# Mutating a nanobody against a cupin type-2 domain-containing protein

The target was a cupin type-2 domain-containing protein from Actinomycetaceae.

Target sequence: MTTHDTFVLRRNADMQREAREHMRDGAGTVHLTHILKPEEMFGRGRMFSEITLQPGESIGVHDHQGESEFYYILAGRGTYAVDDETFEVAAGDLTVVPDHHRHGIENTGDEPLVFIALILFTDDHE

Starting nanobody (numbered sequentially along the chain): QVQLVESGGGVVQAGGSLRLSCAASGSTDSILVTAWYRQAPGNVRRLVAAIIMSDGRTNYEDSVRGRFTISRDNAENTVSLQMNSLKPEDTAIYYCNVLNYDPDDDSATRSWGQGTQVTVSS

The two are predicted to dock like this:
Amino acid sequence: MTTHDTFVLRRNADMQREAREHMRDGAGTVHLTHILKPEEMFGRGRMFSEITLQPGESIGVHDHQGESEFYYILAGRGTYAVDDETFEVAAGDLTVVPDHHRHGIENTGDEPLVFIALILFTDDHE
Amino acid sequence: QVQLVESGGGVVQAGGSLRLSCAASGSTDSILVTAWYRQAPGNVRRLVAAIIMSDGRTNYEDSVRGRFTISRDNAENTVSLQMNSLKPEDTAIYYCNVLNYDPDDDSATRSWGQGTQVTVSS
């Protein structure tokens, strides 16, 4: 990771990577590449990450309080749950869970499901 | 778990100064960002200033840039907001906020103080 005093350029190889087992009580292992560190959002959000789910893996259904989460799908296909509804999602699609709602996502396809996750705080904006 | 207590609010004439303090207790080593927000009557809370605890980088709302300074004191586990050249429109309840990492929750979460009133009279 290389940073300068007035801006950030972060090469892909320098990004922090982690794996989370059974994220939000979901299936399998979720791989995250943190594009931006949470603190670099200066209190306006807490996640800007690329997420990869292999076939059958999922992030379990969970709720958001004081925040909204955005998934932008880069590759693959999956099933997105929001409250009592489900939708098929594929590359190029966007999902947005509003504050005080629940959502989750599963790779129901045969290829890796790759998406950007962004969490912004919503209870303190204009 | 992080607990926050603000102090330093009060009534001041326009052009005056105040220094707010935010004392943190509990899991203070997990704090990533400390910020001050303010809420004027009838409005949502808005970010005023933030400081990254690991390296001291700061960000300010444009209306306070050059007048307000956020700083940290690691020895006293406090973050302060020095407010100079105060204006009536700075009147608000000021809240301290932290973003902290909770390893048990595998996430960063926010904690809020109870707020301190700042009133700037003309």
């Amino acid at each position: 990771m290389t940073t300068h005093d007035t801006f950030v350029l972060r090469r892909n190889a320098d990004m922090q990577r982690e794996a989370r087992e059974h994220m939000r009580d979901g299936a399998g292992t979720v791989h995250l590449t943190h594009i931006l560190k949470p603190e670099e959002m200066f209190g306006r959000g807490r996640m800007f990450s690329e997420i990869t789910l292999q076939p059958g893996e999922s992030i379990g259904v969970h709720d958001h309080q004081g925040e909204s989460e955005f998934y932008y799908i880069l590759a693959g296909r999956g099933t997105y749950a929001v409250d009592d509804e489900t939708f098929e999602v594929a590359a190029g699609d966007l999902t947005v869970v509003p504050d005080h709602h629940r959502h989750g996502i599963e790779n129901t396809g045969d290829e890796p499901l790759v998406f950007i996750a962004l969490i912004l705080f919503t209870d303190d904006h204009e | 778990q992080v607990q926050l207590v603000e102090s330093g609010g009060g009534v001041v004439q326009a052009g005056g100064s105040l220094r707010l303090s935010c004392a943190a207790s509990g899991s203070t080593d997990s704090i990533l960002v400390t910020a001050w927000y303010r809420q004027a009557p009838g409005n949502v809370r808005r970010l005023v200033a933030a400081i990254i605890m690991s390296d001291g980088r700061t960000n300010y709302e444009d209306s306070v840039r050059g007048r307000f300074t956020i700083s940290r004191d690691n020895a006293e586990n406090t973050v302060s907001l020095q407010m100079n050249s105060l204006k009536p429109e700075d009147t608000a309840i000021y809240y301290c906020n932290v973003l902290n990492y909770d390893p048990d929750d595998d996430s960063a979460t926010r904690s809020w103080g109870q707020g301190t009133q700042v009133t700037v009279s003309s």

All structures and binding outcomes here were computed, and none was checked by experiment.

## CDR1 and CDR2 around target Glu39, Glu40 and Phe42

The first trial, V33A, sharply decreased predicted affinity. Binder Val33 in CDR1 had rested against target Glu39 and Phe42, and the variant could not be placed reliably. Alanine probably left too little hydrocarbon against the phenyl ring. The starting design remained the incumbent.

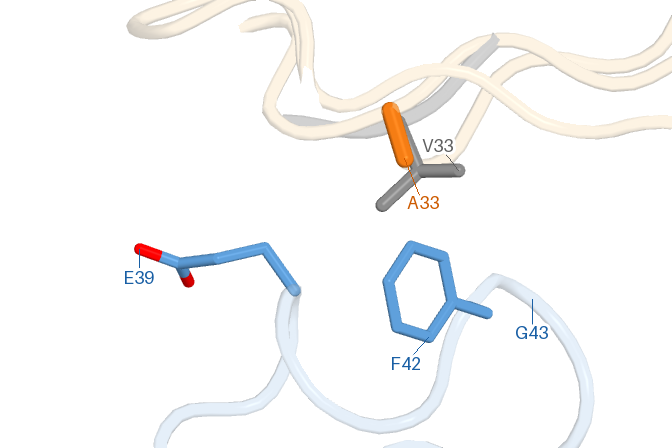
V33A overlaid on the earlier pose, with the old side chain gray, the new one orange and target Glu39, Phe42 and Gly43 blue. These views use one predicted model apiece and draw its polar contacts as dashes; the discussion ignores those that don't recur across predictions.

With S30G+L32G, also in CDR1, predicted affinity increased, and this became the incumbent. Binder position 30 had no consistent contact before or after, while Leu32 had only grazed target Pro38 and Glu39. The nanobody shifted: its Ile52 and Arg57 gained packing against target Glu40, though its Tyr37 lost a hydrogen bond to the backbone of target Gly43. The flexible glycines may have allowed a better seating, but neither was tested alone.

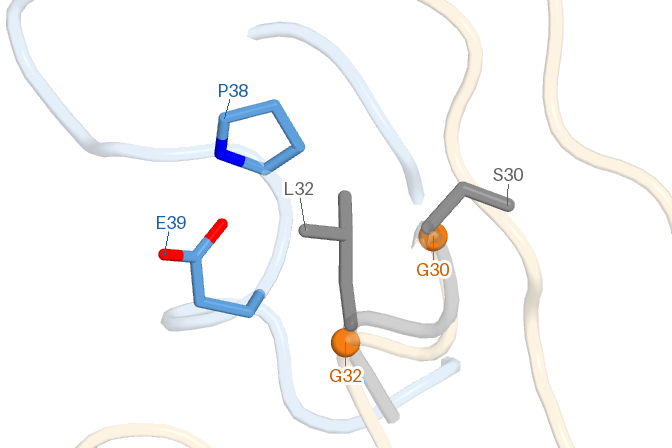
S30G+L32G with target Pro38 and Glu39.

R57H in CDR2 brought a large decrease in predicted affinity. Binder Arg57 had formed a salt bridge with target Glu40, despite lying near the like charge of target Arg10. Histidine, shorter and mostly neutral, presumably could not replace that pairing, and no dependable pose emerged.

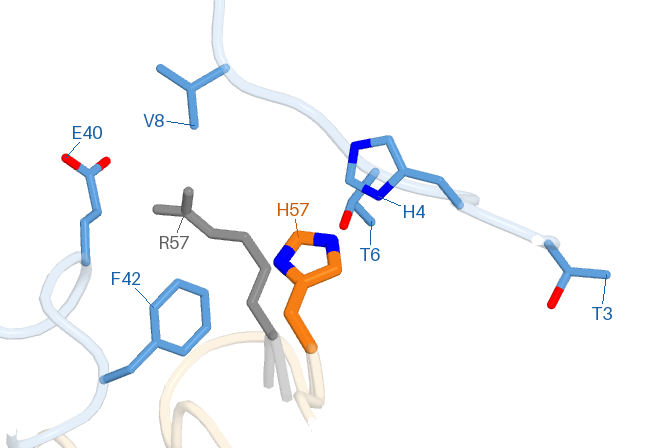
R57H with target Thr6, Val8, Glu40 and Phe42.

Next came I31G+I52A, and predicted affinity fell steeply. Binder Ile31 had no lasting contact, whereas Ile52 in CDR2 had covered target Glu39, Glu40 and Phe42. Losing that hydrophobic bulk was the likelier reason the complex became uncertain, although another glycine could also have loosened CDR1.

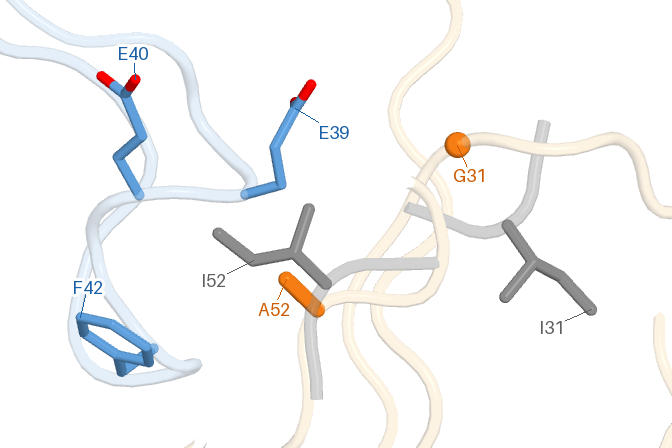
I31G+I52A with target Glu39, Glu40 and Phe42.

R57W+L99A greatly decreased predicted affinity. Tryptophan removed the binder's charge opposite target Glu40, while alanine shortened a CDR3 side chain that had leaned on target Gly43 and Phe121. The variant had no convincing placement, and either mutation could have been responsible.

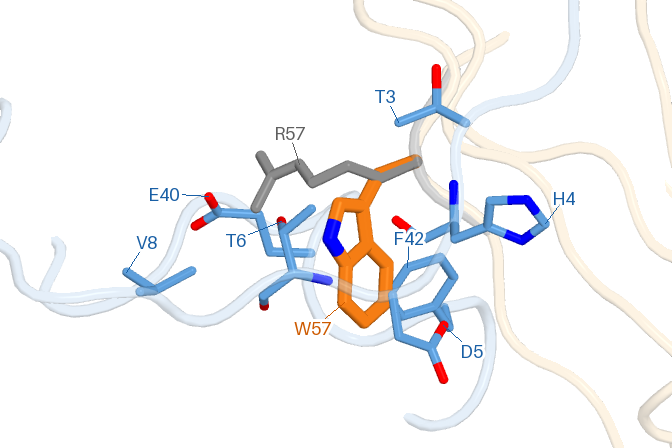
R57W overlaid on the earlier pose, with target Thr6, Val8, Glu40 and Phe42.

## CDR3, the target's arginines and its Phe121

After D106K, predicted affinity dropped far below the incumbent's. Binder Asp106 had made salt bridges with target Arg20, Arg24 and Arg46, plus backbone hydrogen bonds to the latter two. Lysine put a positive charge into that positive cluster, so repulsion plausibly explained the lack of a reliable pose.

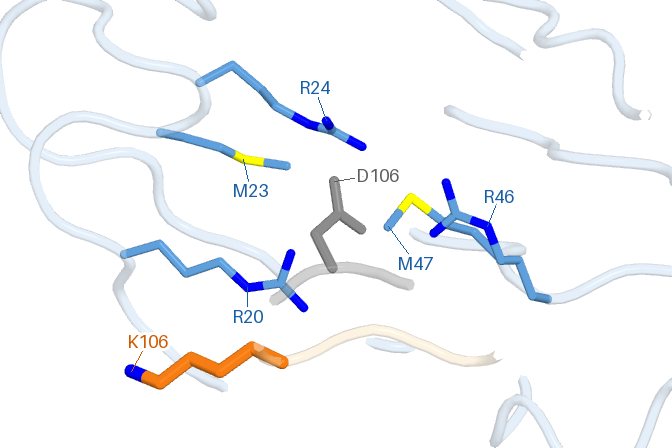
D106K overlaid on the earlier pose, with target Arg20, Arg24 and Arg46.

The D106G+A108G trial decreased predicted affinity severely. It removed the same carboxylate along with the methyl of binder Ala108, a residue that had lain against target Arg46. The binding mode became uncertain, perhaps through lost contacts, a floppier loop or both.

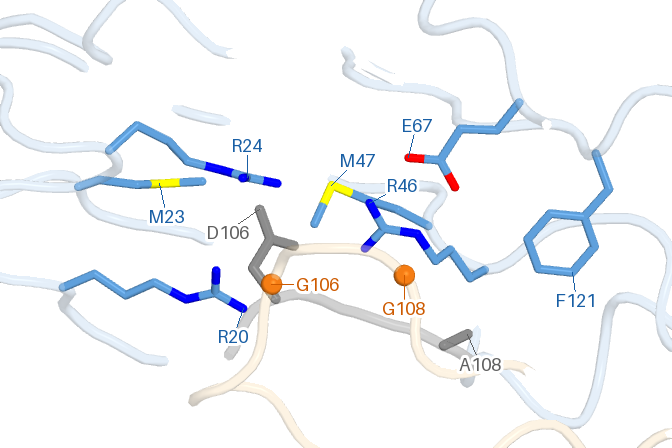
D106G+A108G with target Arg20, Arg24, Arg46 and Phe121.

For D55E+L99D, the result was a steep decrease in predicted affinity. Binder Asp55 in CDR2 had no regular partner, and its replacement was conservative. That cast more suspicion on Asp99, since burying a charge beside target Phe121 would be costly, but there was no trustworthy structure to check.

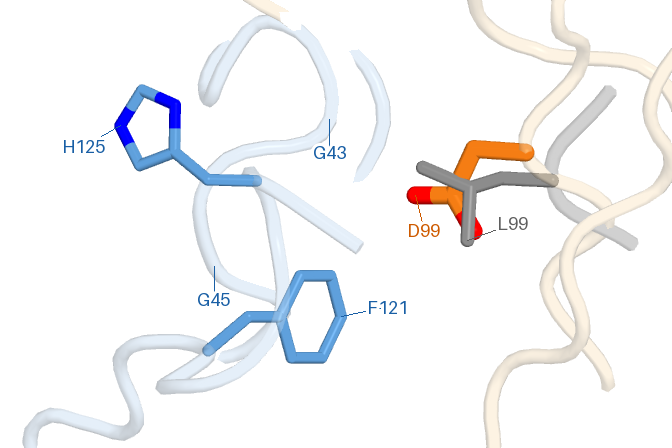
L99D with target Gly43, Gly45, Phe121 and His125.

D105R increased predicted affinity and joined the two CDR1 glycines in the incumbent. Binder Asp105 had made no persistent contact, and Arg105 merely brushed target Arg24. The contacts did not explain the gain, and charge alone would have suggested the opposite.

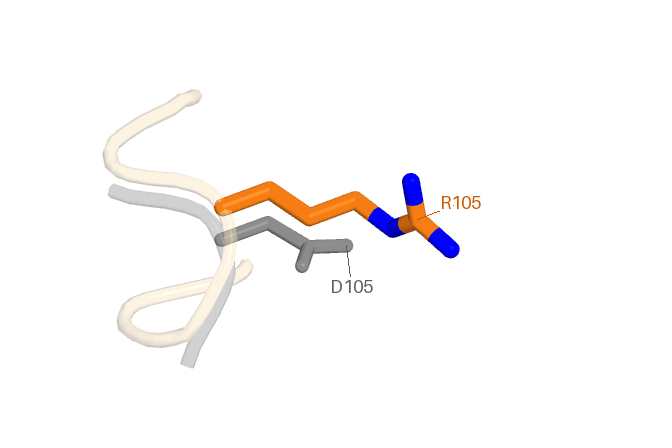
D105R, with no target residue near enough to draw.

## The target's Pro38 to Gly43 stretch

V33H lowered predicted affinity. Binder His33 still met target Phe42 and also touched Gly43, but gave up valine's packing against target Glu39. Binder Ser54 gained a hydrogen bond to that glutamate, while binder Asp55 came close to the like charge of target Glu40. Taken with V33A, this suggested a site sized for valine.

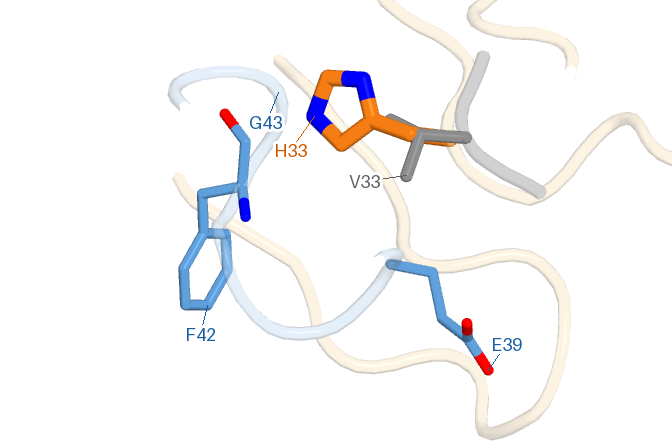
V33H with target Glu39, Phe42 and Gly43.

With L99I+Y101K in CDR3, predicted affinity decreased sharply. The ring of binder Tyr101 had spanned target Pro38, Glu39 and Arg46, and lysine offered a thin, charged chain instead. Isoleucine also changed the branching beside target Phe121, so the loss of a credible pose could not be assigned to either mutation.

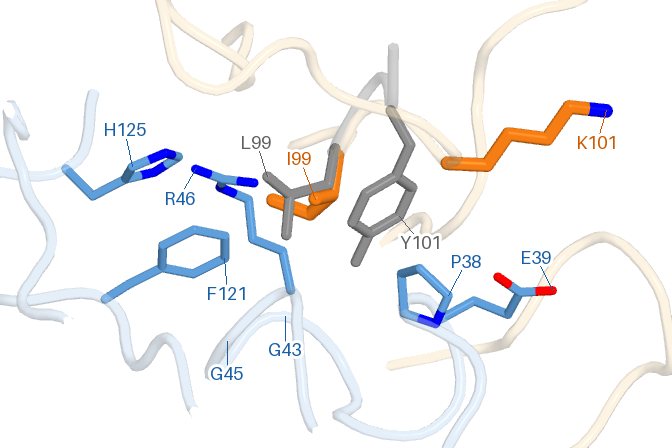
L99I+Y101K overlaid on the earlier pose, with target Pro38, Glu39, Arg46 and Phe121.

R57M produced a large drop in predicted affinity. Binder Met57 found packing against target Thr6, Val8 and Phe42, but the salt bridge to target Glu40 disappeared, and binder Asp106 lost its packing and backbone hydrogen bond with target Arg24. Hydrophobic contact apparently could not substitute for the charge pair.

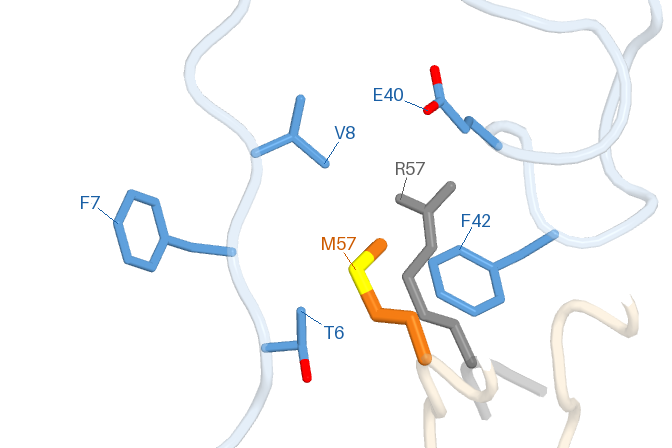
R57M with target Thr6, Val8, Glu40 and Phe42.

Under R57Y+Y101T+A108G, predicted affinity fell heavily. The binder lost its charge opposite target Glu40, its ring over target Pro38 and Glu39, and its methyl by target Arg46 and Phe121. No reliable complex was obtained, and the effects could not be separated.

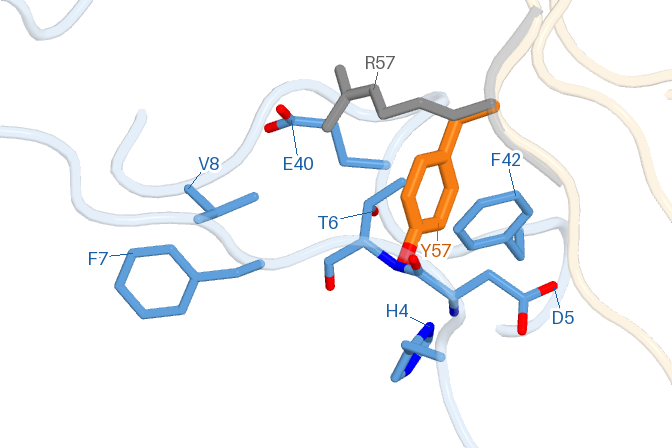
R57Y overlaid on the earlier pose, with target Thr6, Val8, Glu40 and Phe42.

## The base and tip of CDR3

L99T+N100Q+D104E increased predicted affinity, and all three mutations entered the incumbent. Binder Thr99 kept leucine's contact with target Phe121 but not with Gly43. Binder position 100 still had no steady partner, and Glu104 only just reached target Arg20.

Elsewhere, binder Tyr101 gained a hydrogen bond to the backbone of target Pro38, and binder Arg110 and Trp112 settled against target Phe121 and Asp124, respectively. Some contacts with target His125 were lost. A modest rearrangement of the loop may have produced the gain, which could not be credited to any one mutation.

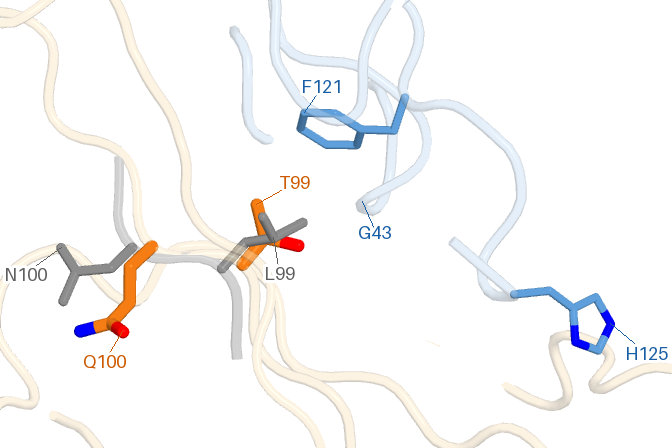
L99T+N100Q with target Gly43, Phe121 and His125.

V33L+R105F+D106V decreased predicted affinity. Binder Leu33 retained target Phe42 but lost Glu39 and Gly43. Binder Val106 preserved the backbone hydrogen bonds to target Arg24 and Arg46, without the salt bridges. Binder Phe105 gained packing against target Glu18, His34, Pro38 and Met47 and a backbone hydrogen bond to Arg46, which apparently did not offset the losses.

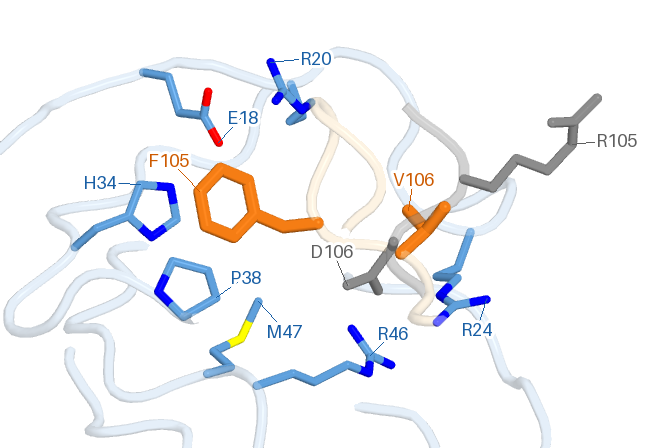
R105F+D106V with target Glu18, Arg24, His34, Pro38, Arg46 and Met47.

## The interface as a whole

The best design carried S30G+L32G+L99T+N100Q+D104E+D105R. Its interface was modelled with confidence, and its predicted affinity was far above that of the start.

Final sequence: QVQLVESGGGVVQAGGSLRLSCAASGSTDGIGVTAWYRQAPGNVRRLVAAIIMSDGRTNYEDSVRGRFTISRDNAENTVSLQMNSLKPEDTAIYYCNVTQYDPERDSATRSWGQGTQVTVSS

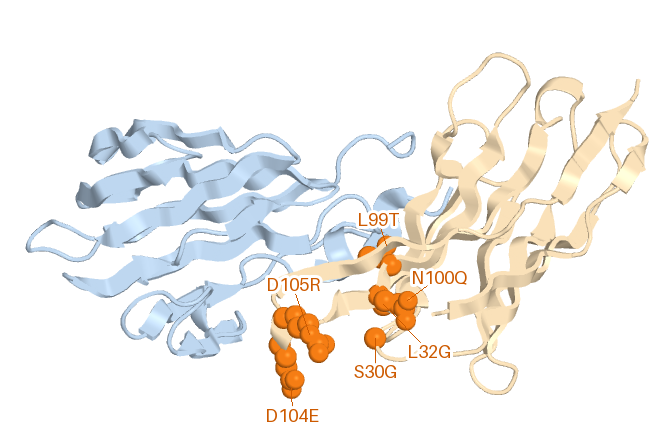
The final complex, with the target pale blue, the binder pale orange and side chains that differ from the start as orange spheres.

The predictions favored branched hydrophobic side chains against target Glu39 and Phe42, supplied by binder Val33 and Ile52, together with complementary charges: binder Arg57 at target Glu40, and binder Asp106 at target Arg24 and Arg46. Less directly, trials with combined mutations supported an aromatic residue at binder position 101, alanine at 108 and an uncharged residue such as threonine at 99, beside target Phe121.

The changes to avoid, by these predictions, were shrinking or enlarging binder Val33, replacing Arg57, removing or reversing the charge of Asp106 and, probably, truncating Ile52. Most retained mutations lay at binder positions with little or no direct contact (30, 32, 100, 104 and 105), so the favored designs kept their anchors and varied the loops around them.